A minibinder against a CheW-like domain

An asparagine in a loop of the CheW-like domain-containing protein from Bacillota bacterium marks the site studied here, forming hydrogen bonds with the backbone of a 74-residue helical minibinder. Every structure and change in binding described here is a computed prediction, not an experimental observation.

Target sequence: MNGENTPAGFQVVVFTVAGHEFGIRISAVREIISFSQVVALPEMPPWMVGITNVRGTMLPIFDLRKRFEMGDSLVSDRTNQRVLLIELENSMVGYLVDSVAEVLHVSNHSLEALNNIHGMDQSLMNYICKVDDRLIPIVNPKKLMTSQEIQQLEKLRRREQYVS

Starting binder sequence: SSLLFKLKIIFMILKRKDGSPLTDEDKKKGEELFKKIKNKTITKEEIDEYAKYFKQMGPYGERFERVLQKIKNQ

The predicted pose of the binder on its target:
Amino acid sequence: MNGENTPAGFQVVVFTVAGHEFGIRISAVREIISFSQVVALPEMPPWMVGITNVRGTMLPIFDLRKRFEMGDSLVSDRTNQRVLLIELENSMVGYLVDSVAEVLHVSNHSLEALNNIHGMDQSLMNYICKVDDRLIPIVNPKKLMTSQEIQQLEKLRRREQYVS
Amino acid sequence: SSLLFKLKIIFMILKRKDGSPLTDEDKKKGEELFKKIKNKTITKEEIDEYAKYFKQMGPYGERFERVLQKIKNQ
Repeated sequence: MNGENTPAGFQVVVFTVAGHEFGIRISAVREIISFSQVVALPEMPPWMVGITNVRGTMLPIFDLRKRFEMGDSLVSDRTNQRVLLIELENSMVGYLVDSVAEVLHVSNHSLEALNNIHGMDQSLMNYICKVDDRLIPIVNPKKLMTSQEIQQLEKLRRREQYVS
Repeated sequence: SSLLFKLKIIFMILKRKDGSPLTDEDKKKGEELFKKIKNKTITKEEIDEYAKYFKQMGPYGERFERVLQKIKNQ
């Protein structure tokens, strides 16, 4: 089959948070690692768990259960927890999730356009993917952090330098 | 709650029965519903009213109603 007959689409990493499936484009995920120890910092954003060392680089880790107001990952079942390492414009961050299920091909046929609903956190999502009975929101990892949180993280990075 | 999140996901892809986008009134009604569920101020009668209102929305209105019924009966 030539590429002209293949529906345009992309691959997503499907992960779970509090029993719900989400996707992130695989191109945004640098790496998936097991969750382990973190070092807490003073004055962290509420949903930041701490920093961890990944091959000599100290990276901030953020709890998606807290971000979505679905509880706290540190007091939940941690057996299958993973950290999605995401490359943002000028930094790398980790998103702590309950599990990583699969890599799914998402064709344009399976995408649903989103309503422009003012004031809803759903603006964090680019699309919703329909696969059989599954509705899987595709998250924009850059929109999970606010401008204020990015600024706070930059201040923390300068003060701590993330070097220990 | 888990069910409130499911409602919000479905709401983001609702259309009016004729396929046109939700009106501002439709969106305000949804936001009102979500606030009442979150604050635990919604009555079973109100749930039925919202369910009737949104059930007719396509193509996911019946799915929206089913999740509302689960919230009503939990």

That asparagine is the target's Asn115. The rest of the site is largely nonpolar, built from Phe22, Met70, Met120, Met125, Ile128, Leu135 and Pro137, with His20, Glu112 and Lys130 supplying polar groups. The binder's first helix lies along this surface, assisted by its second and fourth. Each mutant is compared with the parent, the best design up to that point.

Phe5→Tyr, in the binder's first helix, is expected to leave affinity essentially unchanged. Phenylalanine rests against the target's His20, Phe22, Met70 and Met125, and tyrosine keeps all but His20. The ring apparently does much the same work in both, while the added hydroxyl finds no partner on the target. The parent keeps Phe5.

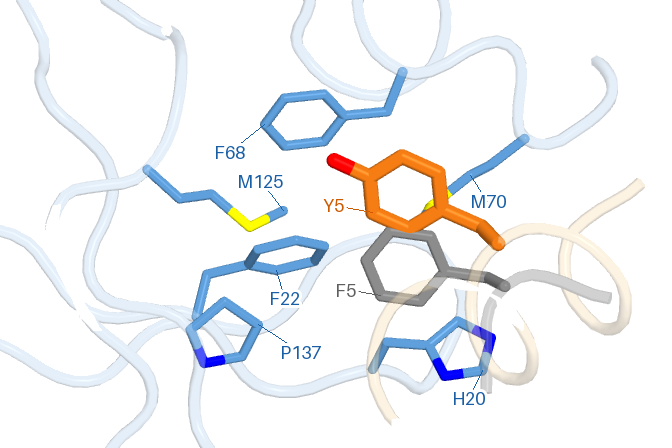
Phe5→Tyr beside the target's His20, Phe22, Met70 and Met125, with the old side chain in gray, the new one in orange and target residues in blue. These views use one predicted model apiece and draw its polar contacts as dashes; the discussion ignores those that don't recur across predictions.

Lys6→Trp, at the next position, is expected to enhance affinity greatly. Lysine meets only the target's His20, whereas tryptophan also reaches Phe22, Leu135 and Pro137. Nearby, binder Ser2, Phe5 and Ile9 gain contacts with target Met70, Leu124 and Phe22 respectively, although Ile9 leaves Ile128. The broad indole ring probably covers nonpolar surface that a slender, charged chain leaves exposed. This mutant becomes the parent.

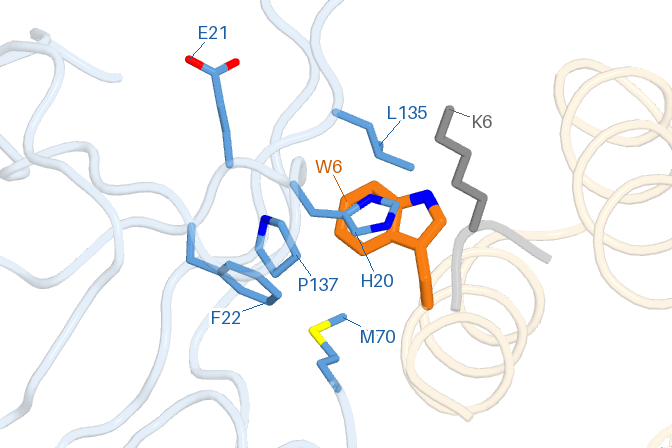
Lys6→Trp with the target's His20, Phe22, Leu135 and Pro137.

With Ile13→Met, near the end of the first helix, a large reduction in affinity is expected. Both side chains touch the target's Glu112, Ile128 and Leu135, and binder Met12 even gains a contact with target Leu114, so the contacts do not explain the loss. A compact, branched residue may fit here better than a long, flexible one. Ile13 stays.

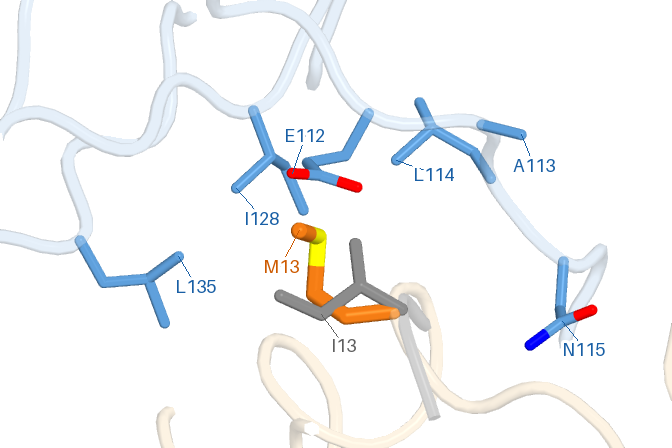
Ile13→Met with the target's Glu112, Ile128 and Leu135.

Phe34→Val, in the second helix, is expected to reduce affinity. The phenyl ring lies against the target's Met120, which valine scarcely reaches. Binder Phe11 picks up Met120, but Phe5 loses target Leu124 and Ile9 loses target Phe22. The larger side chain seems both to cover the methionine and to help seat the first helix, and it is retained.

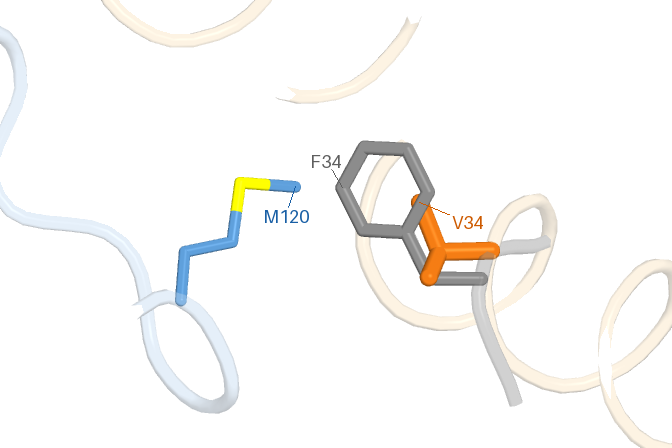
Phe34→Val beside the target's Met120.

Enhanced affinity is expected from Leu3→Glu, at the start of the first helix. Leucine only grazes the target's His20, while glutamate forms a hydrogen bond with it, and binder Ile9 regains target Ile128. A carboxylate is a natural partner for an imidazole, and likely suits this edge of the site better than a hydrocarbon with little to bury. Glu3 joins Trp6 in the parent.

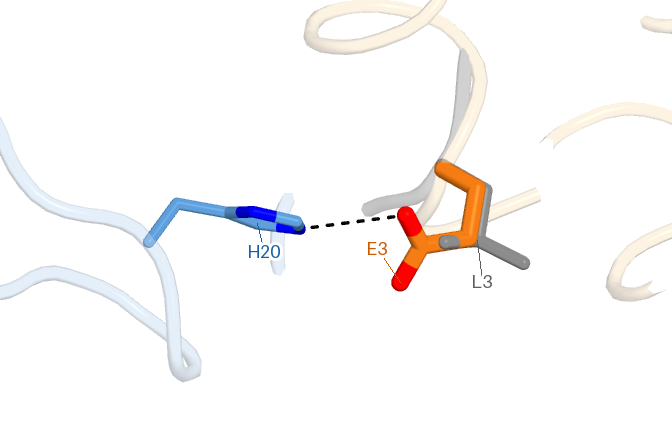
Leu3→Glu beside the target's His20.

Together, Ser2→Leu and Lys27→Phe are expected to reduce affinity sharply. In the parent, Ser2 sits ahead of the first helix and brushes the target's Glu69 and Met70, while Lys27, in the second helix, donates a hydrogen bond to the target backbone at Asn116. Phenylalanine cannot make that bond, but no reliable bound arrangement emerges for the mutant, and the loss cannot be assigned to either mutation. Neither is kept.

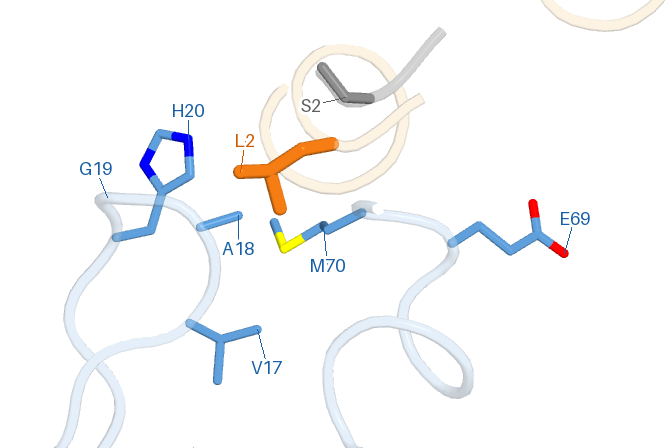
Ser2→Leu near the target's His20, Glu69 and Met70, with the mutant laid onto the parent's pose.

Glu3→Ala is expected to reduce affinity. The hydrogen bond to the target's His20 disappears, alanine makes no lasting contact in its place, and binder Ile9 again slips off target Ile128. Since both leucine and alanine fare worse than glutamate, the benefit probably comes from the polar group rather than from simply removing leucine. Glu3 remains.

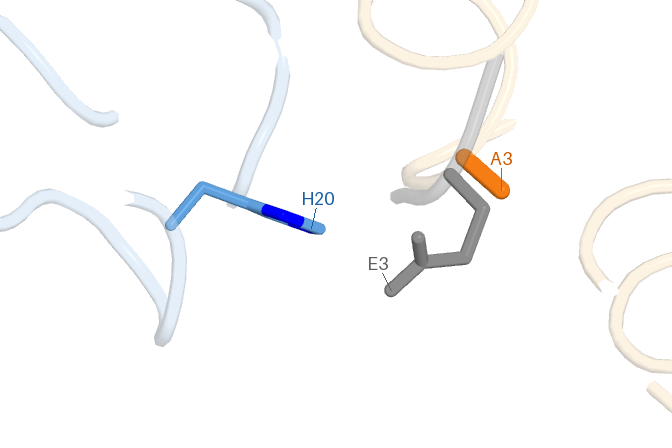
Glu3→Ala beside the target's His20.

For the pair Trp6→Glu and Lys27→Tyr, the expectation is greatly reduced affinity. Tryptophan, which in this parent spans the target's His20, Phe22, Met70, Leu135 and Pro137, gives way to a glutamate that touches only His20. Tyr27 trades the bond to the target's Asn116 backbone for packing against Ile117. The Glu3 hydrogen bond also goes, as do the contacts of binder Ile9 with target Phe22 and binder Leu22 with target Asn115. Uncovering the nonpolar patch is a plausible cause, though either mutation may contribute. The parent stands.

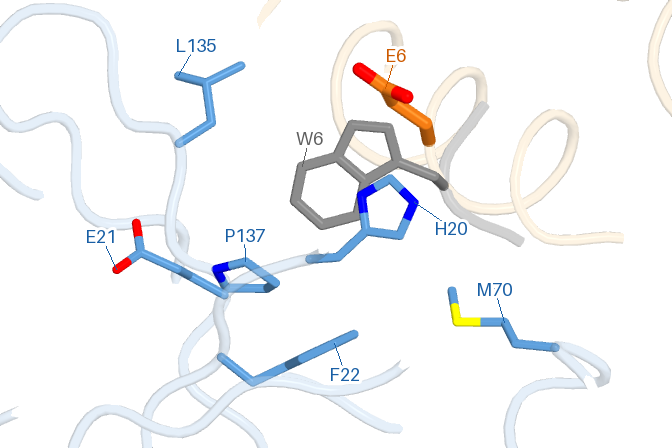
Trp6→Glu with the target's His20, Phe22, Met70, Leu135 and Pro137.

Combining Trp6→Glu with Tyr60→Asn is likewise expected to reduce affinity steeply. Glu6 again keeps only the target's His20, and binder Glu3, Phe5 and Ile9 each lose a contact. In the fourth helix, Tyr60 hydrogen-bonds to target Glu112 and leans on both it and Lys130, whereas asparagine hardly reaches Lys130. The mutation shared with the previous mutant points to position 6, without clearing Asn60. Both changes are discarded.

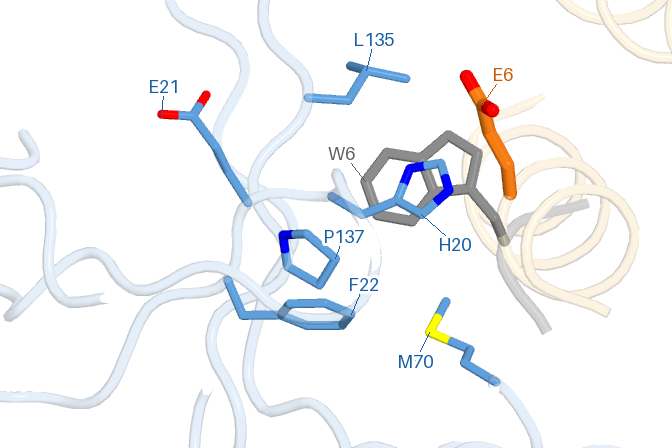
Trp6→Glu, from the mutant that also carries Tyr60→Asn, with the target's His20, Phe22, Leu135 and Pro137.

Ile13→Met with Lys27→Arg is expected to reduce affinity by a wide margin. Methionine retains the target's Glu112 and Ile128 but loses Leu135, and arginine only skims Asn116, without lysine's hydrogen bond. Binder Phe11 and Leu22 let go of target Asn115, and Ile9 of target Ile128. Met13 alone already carries a large predicted cost, so little can be concluded about arginine. The parent is unchanged.

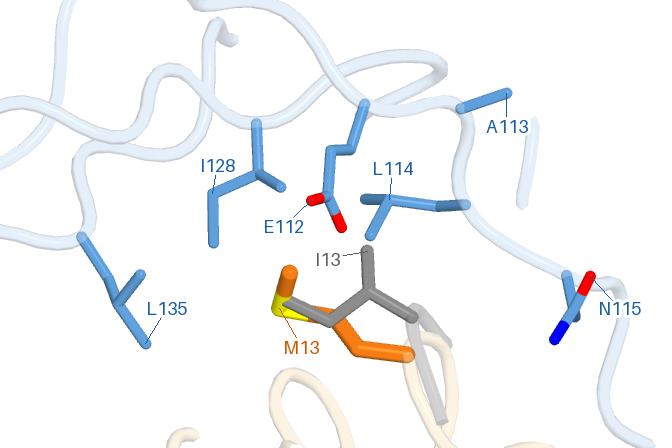
Ile13→Met, from the mutant that also carries Lys27→Arg, with the target's Glu112, Asn115, Ile128 and Leu135.

The double mutant Ile13→Val and Tyr60→Asp is expected to enhance affinity. Valine, branched like isoleucine but smaller, preserves the contacts with the target's Glu112, Ile128 and Leu135. Aspartate gives up tyrosine's packing and hydrogen bond and forms a salt bridge with target Lys130. It also lies near the like-charged Glu112, which now pairs with binder Lys15. The new ion pairs may outweigh that repulsion and Ile9's loss of target Phe22 and Ile128, but neither mutation can be credited alone. Both pass into the parent.

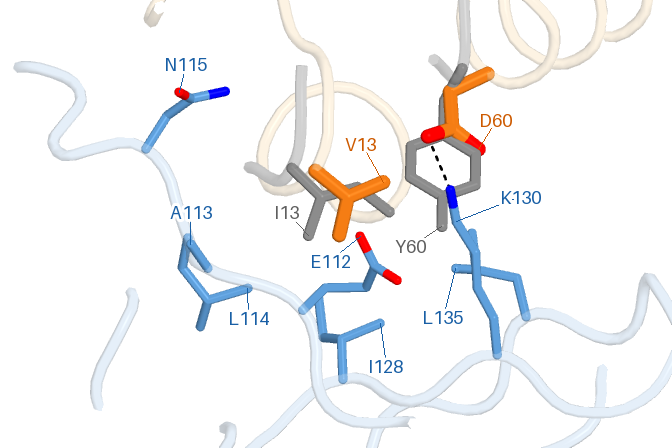
Ile13→Val and Tyr60→Asp with the target's Glu112, Ile128, Lys130 and Leu135.

A severe reduction in affinity is expected for Ile9→Tyr, midway along the first helix. Isoleucine sits against the target's Met125 and Pro137. Tyrosine keeps these and adds Met120 and Ile128, while binder Trp6 loses target Met70. More contact need not mean a better fit: the rigid ring may crowd the center of the interface or bring its hydroxyl into nonpolar surroundings. Ile9 is kept.

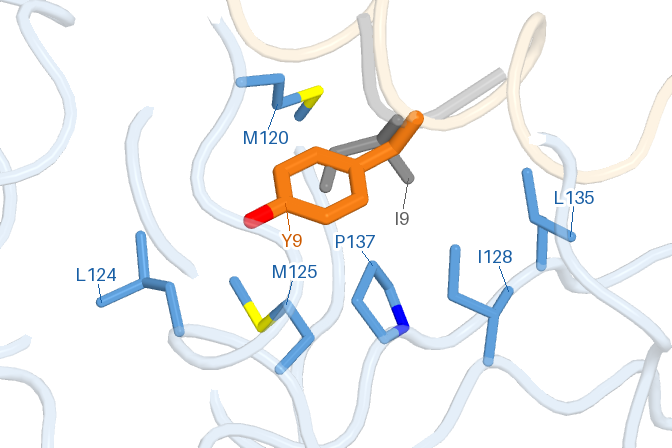
Ile9→Tyr with the target's Met120, Met125, Ile128 and Pro137.

Val13→Pro together with Glu31→Asp is expected to reduce affinity drastically. In the parent, Val13 meets the target's Glu112, Ile128 and Leu135, and Glu31, in the second helix, rests on target His118 and hydrogen-bonds to its backbone. The mutant docks differently, with Pro13 just touching target Asn90 and Asp31 bonding to target Asn53 and the Gly56 backbone. Proline may distort the helix end, and aspartate may be too short for His118, but the effects cannot be separated. Neither change is adopted.

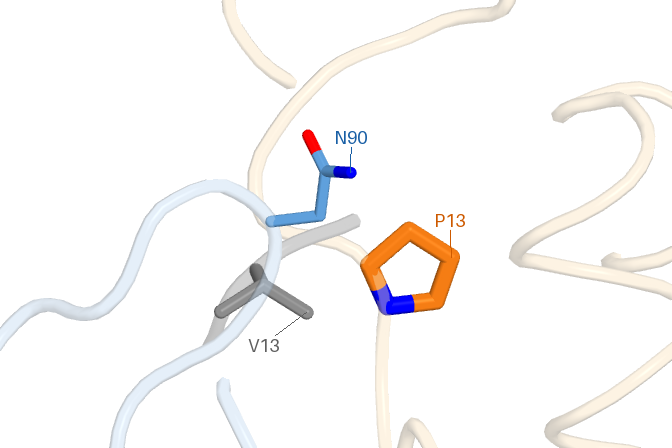
Val13→Pro near the target's Asn90, with the parent binder laid onto the new pose.

Affinity is expected to be much reduced by Trp6→Val with Arg63→Phe. The parent's Trp6 covers the nonpolar patch beside the target's His20. Arg63, in the fourth helix, bonds to the target backbone at Asp133 and lies on Leu135, despite the like charge of nearby Lys130. Valine lacks the indole's reach and phenylalanine cannot form that bond, but these explanations remain tentative because the mutant's placement is uncertain. The parent keeps both residues.

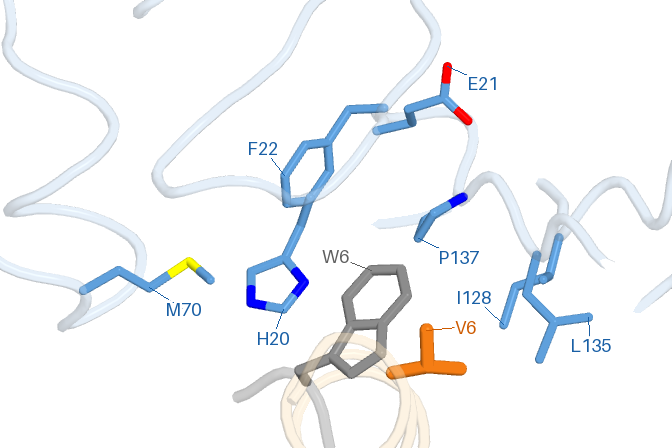
Trp6→Val with the target's His20, Phe22, Met70, Leu135 and Pro137.

Trp6→Phe on its own is expected to reduce affinity. The smaller ring holds the target's His20 and Pro137 but loses Phe22, Met70 and Leu135, although binder Ile10 now touches Leu135. Aromatic character alone appears insufficient, and the patch seems to need the full breadth of the indole. Trp6 stays.

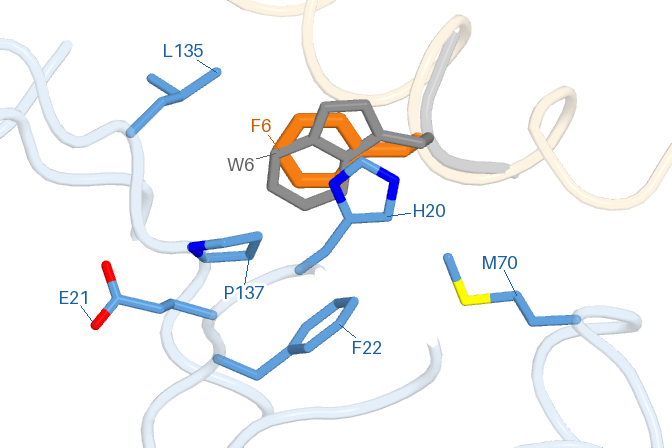
Trp6→Phe with the target's His20, Phe22, Met70, Leu135 and Pro137.

Reduced affinity is also expected when Phe5→Leu accompanies Lys8→Phe in the first helix. Phe5 in this parent touches the target's Phe22, Phe68, Leu124 and Met125, of which leucine keeps only Phe68 and Met125. Lys8 lies along target Met120, and phenylalanine extends that contact to Ile117 and Gln122. Among other shifts, binder Ser2 and Trp6 both lose target Met70. The added packing may fail to offset the missing ring at position 5, though the mutations are not tested apart. Neither is carried forward.

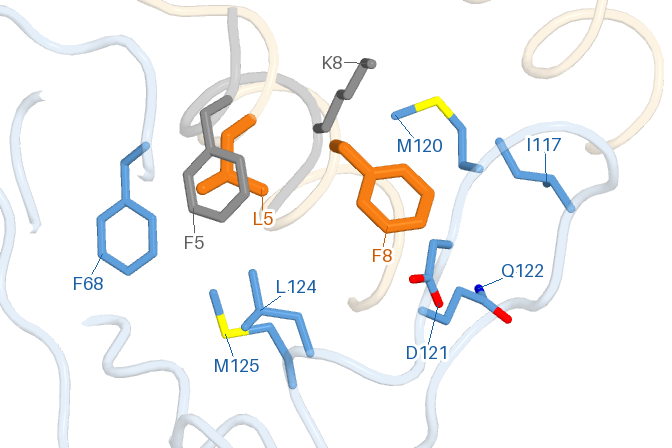
Phe5→Leu and Lys8→Phe with the target's Phe68, Ile117, Met120, Gln122, Leu124 and Met125.

Met12→Asn, late in the first helix, is expected to reduce affinity. Methionine nestles among the target's Leu114, Met120, Gln122 and Ile128, while its backbone hydrogen-bonds to Asn115. Asparagine keeps a backbone bond to Asn115 but loses the backbone-to-backbone bond and all the packing. A short polar side chain presumably leaves this mostly nonpolar recess unfilled, and Met12 is retained.

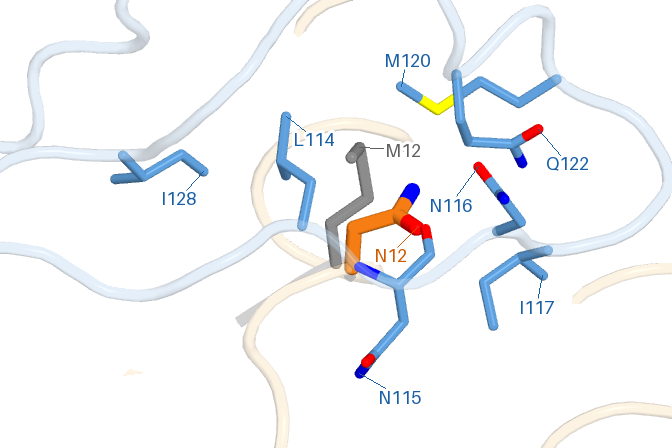
Met12→Asn with the target's Leu114, Asn115, Met120, Gln122 and Ile128.

The best design overall carries Leu3→Glu, Lys6→Trp, Ile13→Val and Tyr60→Asp. Its interface is predicted with confidence, and it is expected to have much higher affinity than the starting binder.

Final binder sequence: SSELFWLKIIFMVLKRKDGSPLTDEDKKKGEELFKKIKNKTITKEEIDEYAKYFKQMGPDGERFERVLQKIKNQ

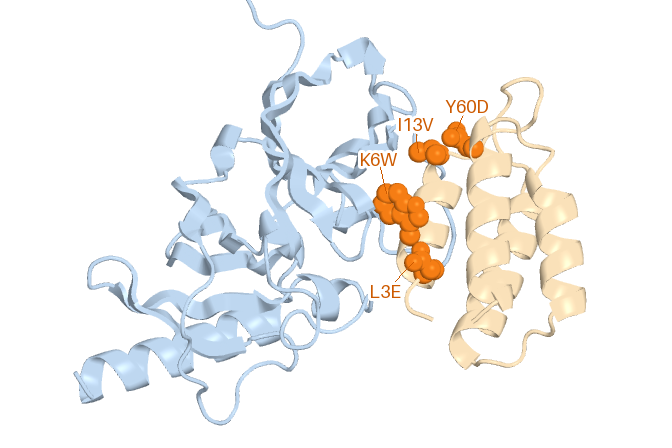
The final complex, with the target in pale blue, the binder in pale orange and the side chains that differ from the start as orange spheres.

Against this target, the predictions favor a first helix with closely fitted nonpolar side chains. Binder position 6 prefers tryptophan, spanning the target's His20, Phe22, Met70, Leu135 and Pro137. Position 5 accepts phenylalanine or tyrosine, positions 9 and 13 suit compact branched residues, and position 12 favors methionine beside target Leu114 and Ile128. From the second helix, a large residue such as Phe34 is preferred opposite target Met120.

Around this core, the favored designs keep their backbone bonds to the target's Asn115 and offer Glu3 to His20. They also pair Asp60 with target Lys130 and Lys15 with target Glu112, an arrangement seen only together with Val13. The predictions argue against smaller or charged residues at position 6, tyrosine at 9, methionine at 13, a short polar residue at 12 and valine at 34. Replacing Lys27 or Arg63, or putting proline at 13, also calls for caution, although each is tested only alongside another mutation.